Substitutions in a minibinder against a putative acetyltransferase from Acidilobales

The target was a putative acetyltransferase from Acidilobales, possibly one domain of it: MSIENIVIRNMTEADIDQVAELVVRLKGLNEELDPHFKVVPNIYDVVKEYLARSLKDENTVVLVAEDTSNKVIAGIIRFVIEDRLFYEPRLKAQITDFYIRPQYRRKSLGKMLIDKTFEEARKRGAGIVTAIYPAGNSIADSFYTRLGFTELNKELYKPCSI

The starting binder was: GESVFERNSNVADRYVLQIAKYIKFAGDAEKKAKGQEAIDGFKALFAEMSPEDQKMLIEQLQEDLLPEMFAALIKALQ

The predicted pose of the binder on its target:
Amino acid sequence: MSIENIVIRNMTEADIDQVAELVVRLKGLNEELDPHFKVVPNIYDVVKEYLARSLKDENTVVLVAEDTSNKVIAGIIRFVIEDRLFYEPRLKAQITDFYIRPQYRRKSLGKMLIDKTFEEARKRGAGIVTAIYPAGNSIADSFYTRLGFTELNKELYKPCSI
Amino acid sequence: GESVFERNSNVADRYVLQIAKYIKFAGDAEKKAKGQEAIDGFKALFAEMSPEDQKMLIEQLQEDLLPEMFAALIKALQ
């Protein structure tokens, strides 16, 4: 697969079916890290609605990498501008979803999506970019650490019935 | 639409995540056994792939994994 035909652009409604496939794959992989990431039975419908709502939310950006030679969506990154209310910098861009199809996995494509995310975040006044992903995902740890990300928060769980 | 490589890579991703989760639990026999099970699954999948797909997958993992984890995976494949 060639990456010279890749264009990074905003997702449109026409992209939702392809992007939903990628997001479902991403969410399904998280189950490998903990049973509390078991996906719901109607995950495709849930993800399609999630993407449709993302298109309508002024604080959410969904970028796609399109292979223009065949119209395949090679990858997605989604981030949300959030107010940190109590801390400087007030605004952050939080990456919620980031996935690249296996045949398109090159260091350059992942970095291209991240670089575009930083560009779009700065335009919207965000002073930091953050990423959230399941504990134990050393692939994500490696990727973000190599790009200069550092740990900001910890989230822990305990079942309510214990 | 999935190619054969894409299907195999998606399965491989699951094994790699399990390996990454359990590789650090050398002192816990149950967790070490789960890590070995994931290694064995990856090896079986890898053996069924074409030489070209094997090469592509290894190159992607070398880019994606920390060097020490990649080295451990390659050693396990031998």

All structures and binding outcomes here were computed, not measured.

The first mutant was Asn10Val, in the binder's helix 1, where the asparagine hydrogen-bonded to target Tyr99. With valine in the sequence, predicted affinity was higher, and this became the parent sequence. Val10 packed against target Arg25, whose aliphatic stem probably offered a useful nonpolar surface.

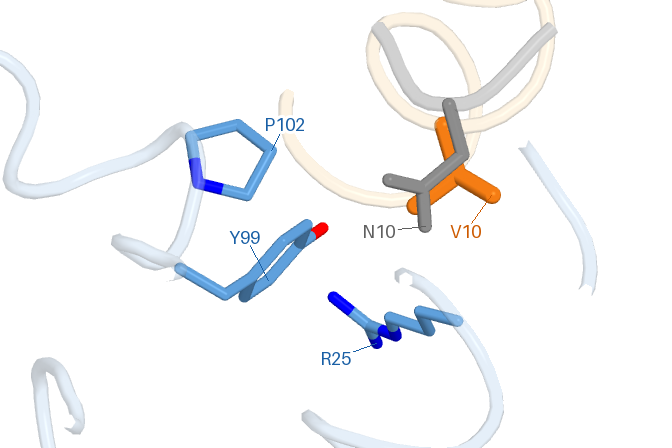
Asn10Val near target Arg25, Tyr99 and Pro102, with the old side chain gray, the new one orange and target residues blue. These views use one predicted model apiece and draw its polar contacts as dashes; some don't hold up in repeat predictions, and the text doesn't count them.

Next came Gln18Arg + Ile39Val. Gln18, in helix 1, hydrogen-bonded to target Glu32, while Ile39, in helix 2, made no steady target contact. The complex showed improved binding in the model, and both substitutions were kept. Arg18 formed a salt bridge with Glu32, and binder Arg14 gained one with target Glu31. Charge complementarity seemed the likely reason, although Val39, still off the interface, was not tested separately.

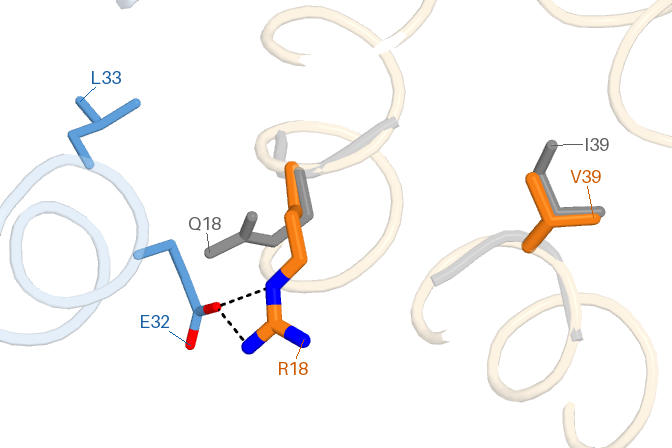
Gln18Arg + Ile39Val, with target Glu32 and Leu33.

In Ala20Gly + Met69Phe, the helix 1 alanine had packed on target Ile139 and bonded through its backbone to Ser138; the helix 4 methionine only grazed target Ser138 and Ser142. Predicted recognition deteriorated. Phe69 rested on Ser138, but Gly20 lost the Ile139 contact and may also have loosened its helix.

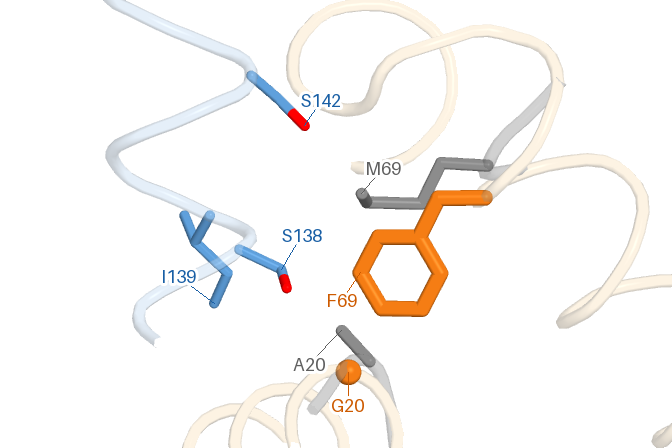
Ala20Gly + Met69Phe, with target Ser138, Ile139 and Ser142.

Asp64Thr + Leu66Met changed the end of helix 3, where Asp64 brushed target Ser142 and Arg146, and the following loop, where Leu66 lay against Ser142. Neither parent nor mutant was clearly the better predicted binder, so the parent stayed. Thr64 made a backbone hydrogen bond to Ser142 and Met66 preserved the packing, while binder Arg14 lost its bridge to target Glu31.

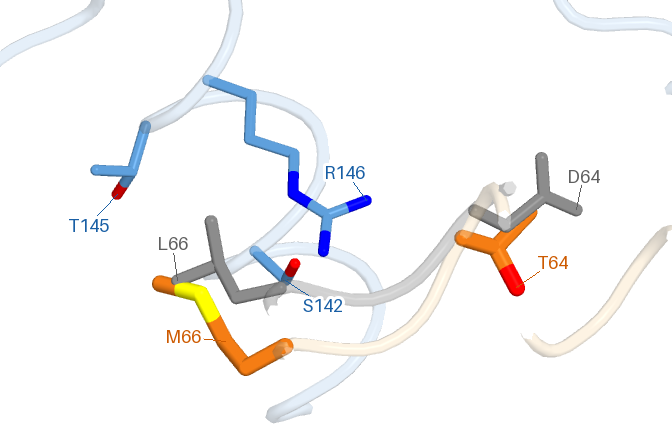
Asp64Thr + Leu66Met, with target Ser142, Thr145 and Arg146.

Gln60Asn shortened a helix 3 residue that hydrogen-bonded to the backbone of target Pro102 and packed on Arg105. Once it was in place, computed affinity was lower. Asn60 kept the hydrogen bond but lost the packing, and some helix 1 contacts also went, perhaps reflecting a shift of the binder.

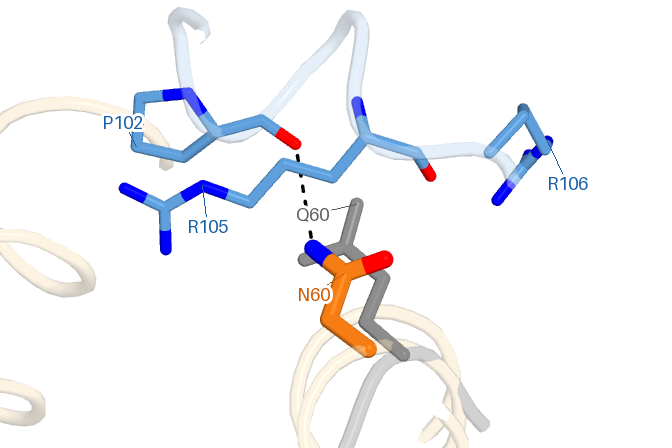
Gln60Asn, with target Pro102, Arg105 and Arg106.

Gln60Asn + Glu63Gln also replaced a helix 3 glutamate that packed on target Lys107 and hydrogen-bonded to its backbone. Modelled binding was essentially unchanged, and the parent was retained. Gln63 lay against target Arg106, and Asn60 now did reach Arg105, so the cost of asparagine apparently depended on its neighbours.

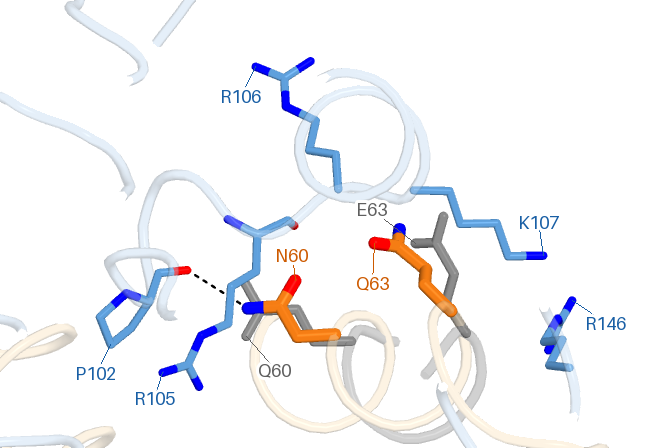
Gln60Asn + Glu63Gln, with target Pro102, Arg105, Arg106, Lys107 and Arg146.

Asp13Asn + Gln60Glu altered two partners of target Arg105: Gln60 packed against it, and Asp13, in helix 1, formed a salt bridge with it while touching target Leu29. Predicted recognition deteriorated sharply, and no reliable binding arrangement emerged. Neutralizing Asp13 was a plausible cause, but it was not isolated.

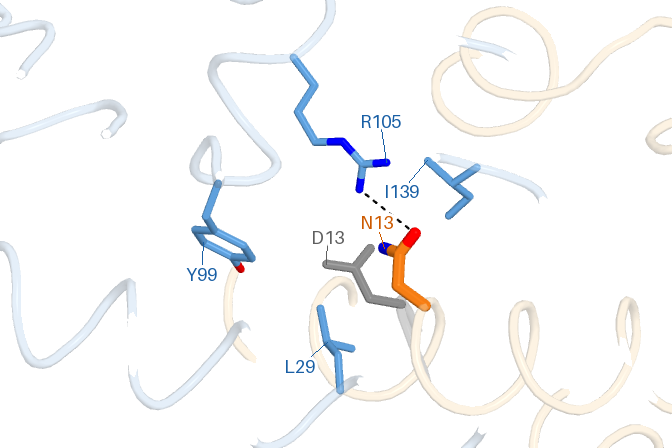
Asp13Asn, with target Leu29, Tyr99, Arg105 and Ile139.

Leu17Met + Gln60Glu paired the same glutamate with a change to the helix 1 leucine nestled among target Leu29, Leu33, Asn137 and Ile139. Of the two sequences, the parent was the better predicted binder. Glu60 bridged to target Arg105 but gave up the Pro102 hydrogen bond, and Met17 exchanged Ile139 for Glu32. Branched leucine may have fitted this patch better. That Glu60 allowed a defined complex here added to the suspicion that Asp13 mattered.

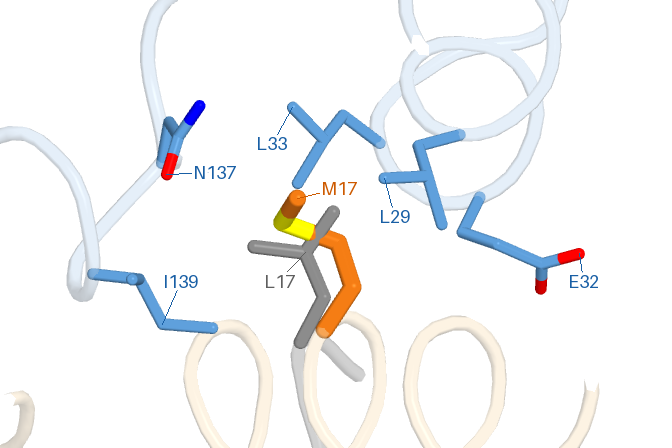
Leu17Met, with target Leu29, Glu32, Leu33, Asn137 and Ile139.

Val10Tyr put an aromatic ring where valine packed on target Arg25. With this substitution, predicted affinity was lower. Tyr10 packed on target Arg25 and Leu29 and hydrogen-bonded to their backbones, but binder Ser3 and Glu6 lost contacts with target Gln103 and Arg101, respectively. In this background, accommodating the ring may have cost more than it returned.

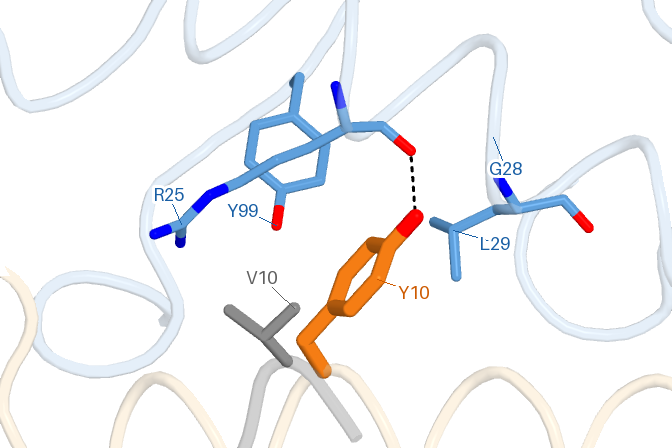
Val10Tyr, with target Arg25, Gly28, Leu29 and Tyr99.

Glu6Ile + Met69Leu replaced the lightly engaged Met69 and a helix 1 glutamate that bridged target Arg25 and Arg101 and packed on Pro102. Modelled binding was severely impaired, leaving no trustworthy interface to inspect. Isoleucine could not pair with those arginines, which was the obvious explanation, though Leu69 may have contributed.

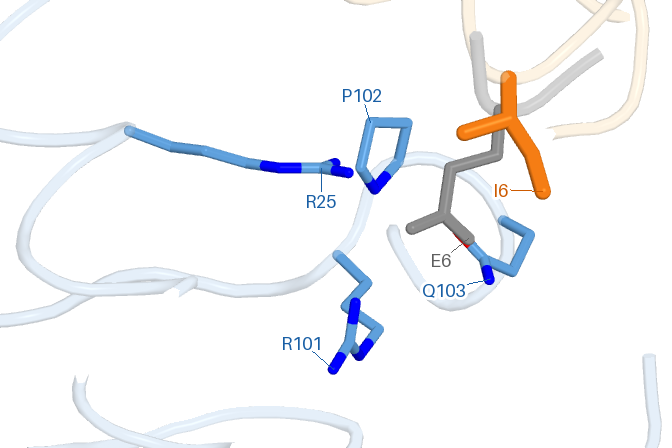
Glu6Ile, with target Arg25, Arg101, Pro102 and Gln103.

In Lys21Phe + Leu66Tyr, the helix 1 lysine had packed on target Leu33 and hydrogen-bonded to its backbone, and Leu66 had touched target Ser142. Predicted recognition continued about unaltered, and neither substitution was kept. Phe21 lay against target Leu33 and Gly136, while Tyr66 hydrogen-bonded to target Asp141. These gains possibly just offset the hydrogen bonds lost by binder residues 20 and 21.

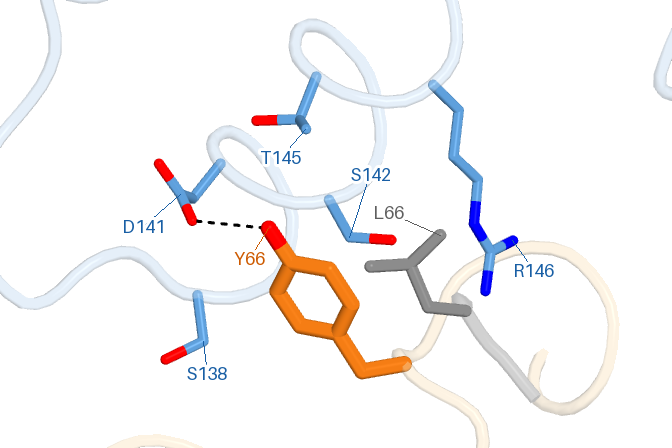
Leu66Tyr, with target Ser138, Asp141, Ser142, Thr145 and Arg146.

Arg14Tyr + Asp64Ile changed the peripheral Asp64 and a helix 1 arginine that bridged target Glu31 and Glu32 and hydrogen-bonded to the Gly28 backbone. The prediction favored the parent over the mutant. Ile64 found target Phe143, and Tyr14 preserved the arginine's packing but none of its polar interactions, which probably mattered beside these acidic residues.

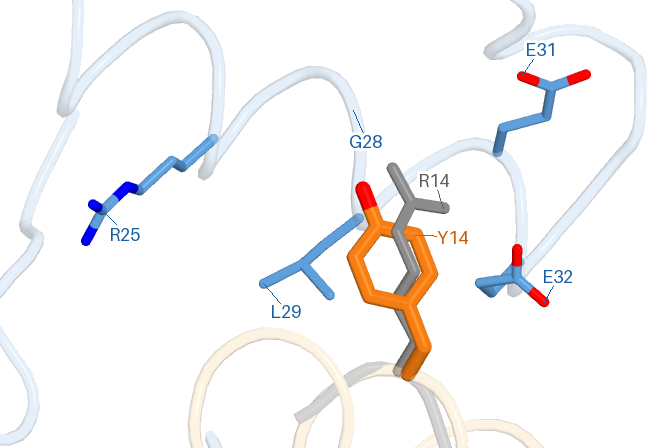
Arg14Tyr, with target Arg25, Gly28, Leu29, Glu31 and Glu32.

Arg18Tyr + Met69Gln replaced the arginine paired with target Glu32 and the methionine skimming target Ser138 and Ser142. Computed affinity was far lower, with no dependable placement of the binder. The lost salt bridge may have contributed, but the starting design had managed without it. Every mutant at position 69 had fared worse, always with a second substitution, so the methionine may have mattered more than its contacts suggested.

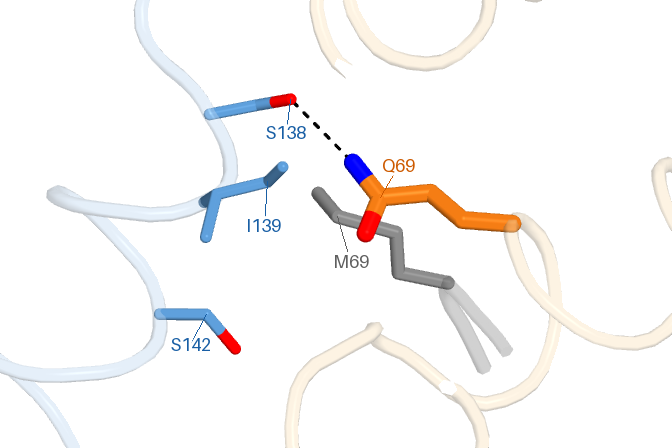
Met69Gln, with target Ser138, Ile139 and Ser142.

Ala20Leu + Glu63Ile changed the alanine beside target Ser138 and Ile139 and the glutamate contacting target Lys107 and Arg146. The complex showed improved predicted binding, and this mutant became the parent. Leu20 packed on Ser138, as did binder Leu65, and binder Lys21 gained a hydrogen bond to the target Ala135 backbone. Ile63 kept only a backbone bond to Arg146, suggesting that the benefit came from closer seating around Ser138.

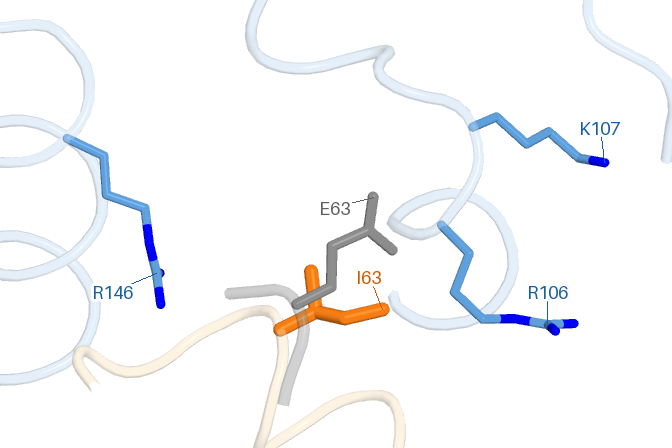
Glu63Ile, with target Arg106, Lys107 and Arg146.

Val10Tyr + Ile63Glu revisited the valine, now against target Arg25 and Pro102, and the isoleucine whose backbone bonded to target Arg146. Predicted recognition improved, and both substitutions were carried forward. Tyr10 packed on target Arg25 and Leu29 and hydrogen-bonded to the Arg25 backbone; Glu63 simply kept the Arg146 bond, though its charge may have suited the basic surroundings. This sequence differed from the earlier Val10Tyr mutant only by Leu20, which therefore accounted for its advantage over that mutant.

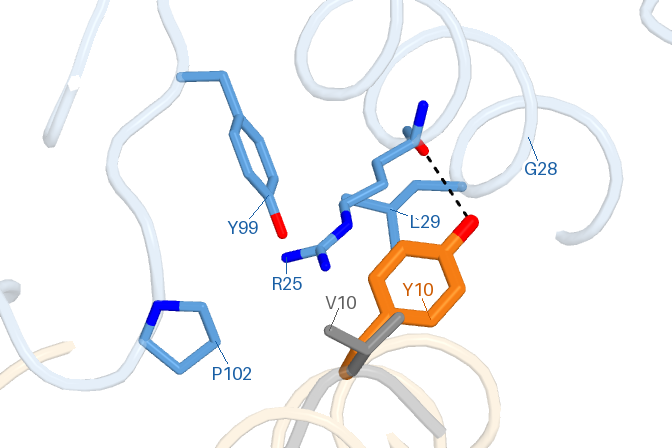
Val10Tyr, with target Arg25, Gly28, Leu29, Tyr99 and Pro102.

In Asp64Tyr + Leu65Met, the aspartate had by now acquired a salt bridge with target Arg105, and the loop leucine packed on target Ser138 and Ile139. The parent was by far the better predicted binder. Tyr64 merely rested on Arg105, and both Met65 and binder Met69 lost touch with Ser138. Losing the charge pair and this packing together probably explained the drop.

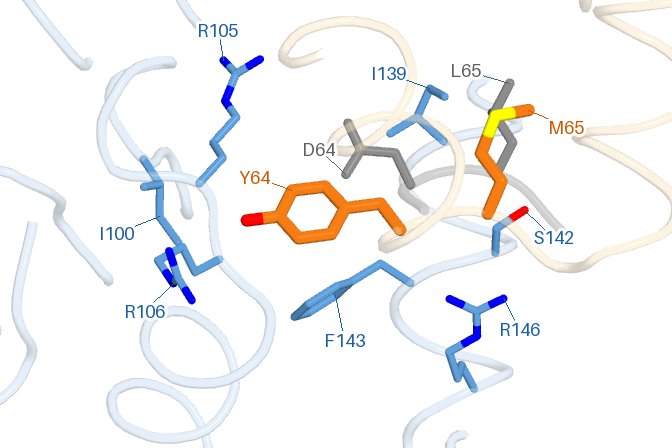
Asp64Tyr + Leu65Met, with target Arg105, Ile139, Ser142 and Arg146.

Met56Leu changed a helix 3 residue with no lasting target contact. With leucine there, predicted affinity was about the same, and the parent stayed. Leu56 only grazed target Arg106, presumably too little to matter.

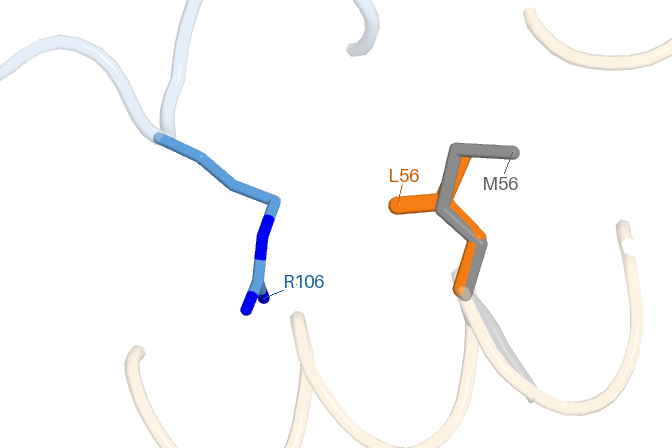
Met56Leu, with target Arg106.

The best design carried Asn10Tyr + Gln18Arg + Ala20Leu + Ile39Val and was predicted to bind far better than the start, with a confidently modelled interface: GESVFERNSYVADRYVLRILKYIKFAGDAEKKAKGQEAVDGFKALFAEMSPEDQKMLIEQLQEDLLPEMFAALIKALQ

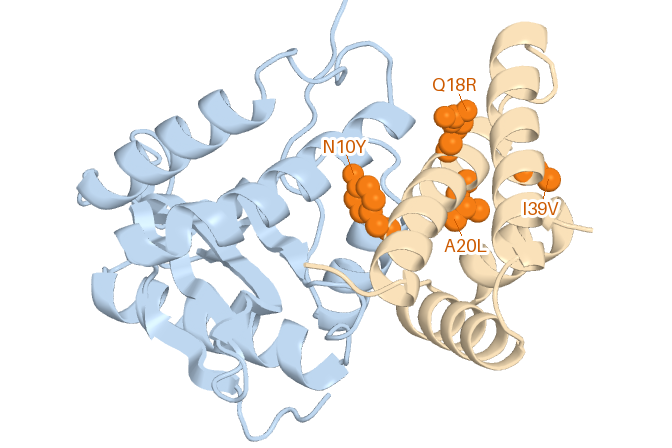
The final complex, with the target pale blue, the binder pale orange and side chains that differ from the start as orange spheres.

Overall, the predictions favored matched charges around a nonpolar centre, carried mainly by helix 1. The binder did best with acids at positions 6, 13 and 64, the first facing target Arg25 and Arg101 and the others Arg105, and with arginines at 14 and 18 facing target Glu31 and Glu32. Leucines at 17, 20 and 65 suited the surface formed by target Leu29, Ser138 and Ile139. Position 10 favored a side chain that packed on target Arg25, with tyrosine succeeding only alongside Leu20 and Glu63. Gln60 and Met69 were best left alone, whereas positions 21, 56 and 66 appeared tolerant. The predictions argued against removing established salt bridges, putting glycine at 20, or swapping the central leucines for methionine, although these warnings all rested on paired substitutions.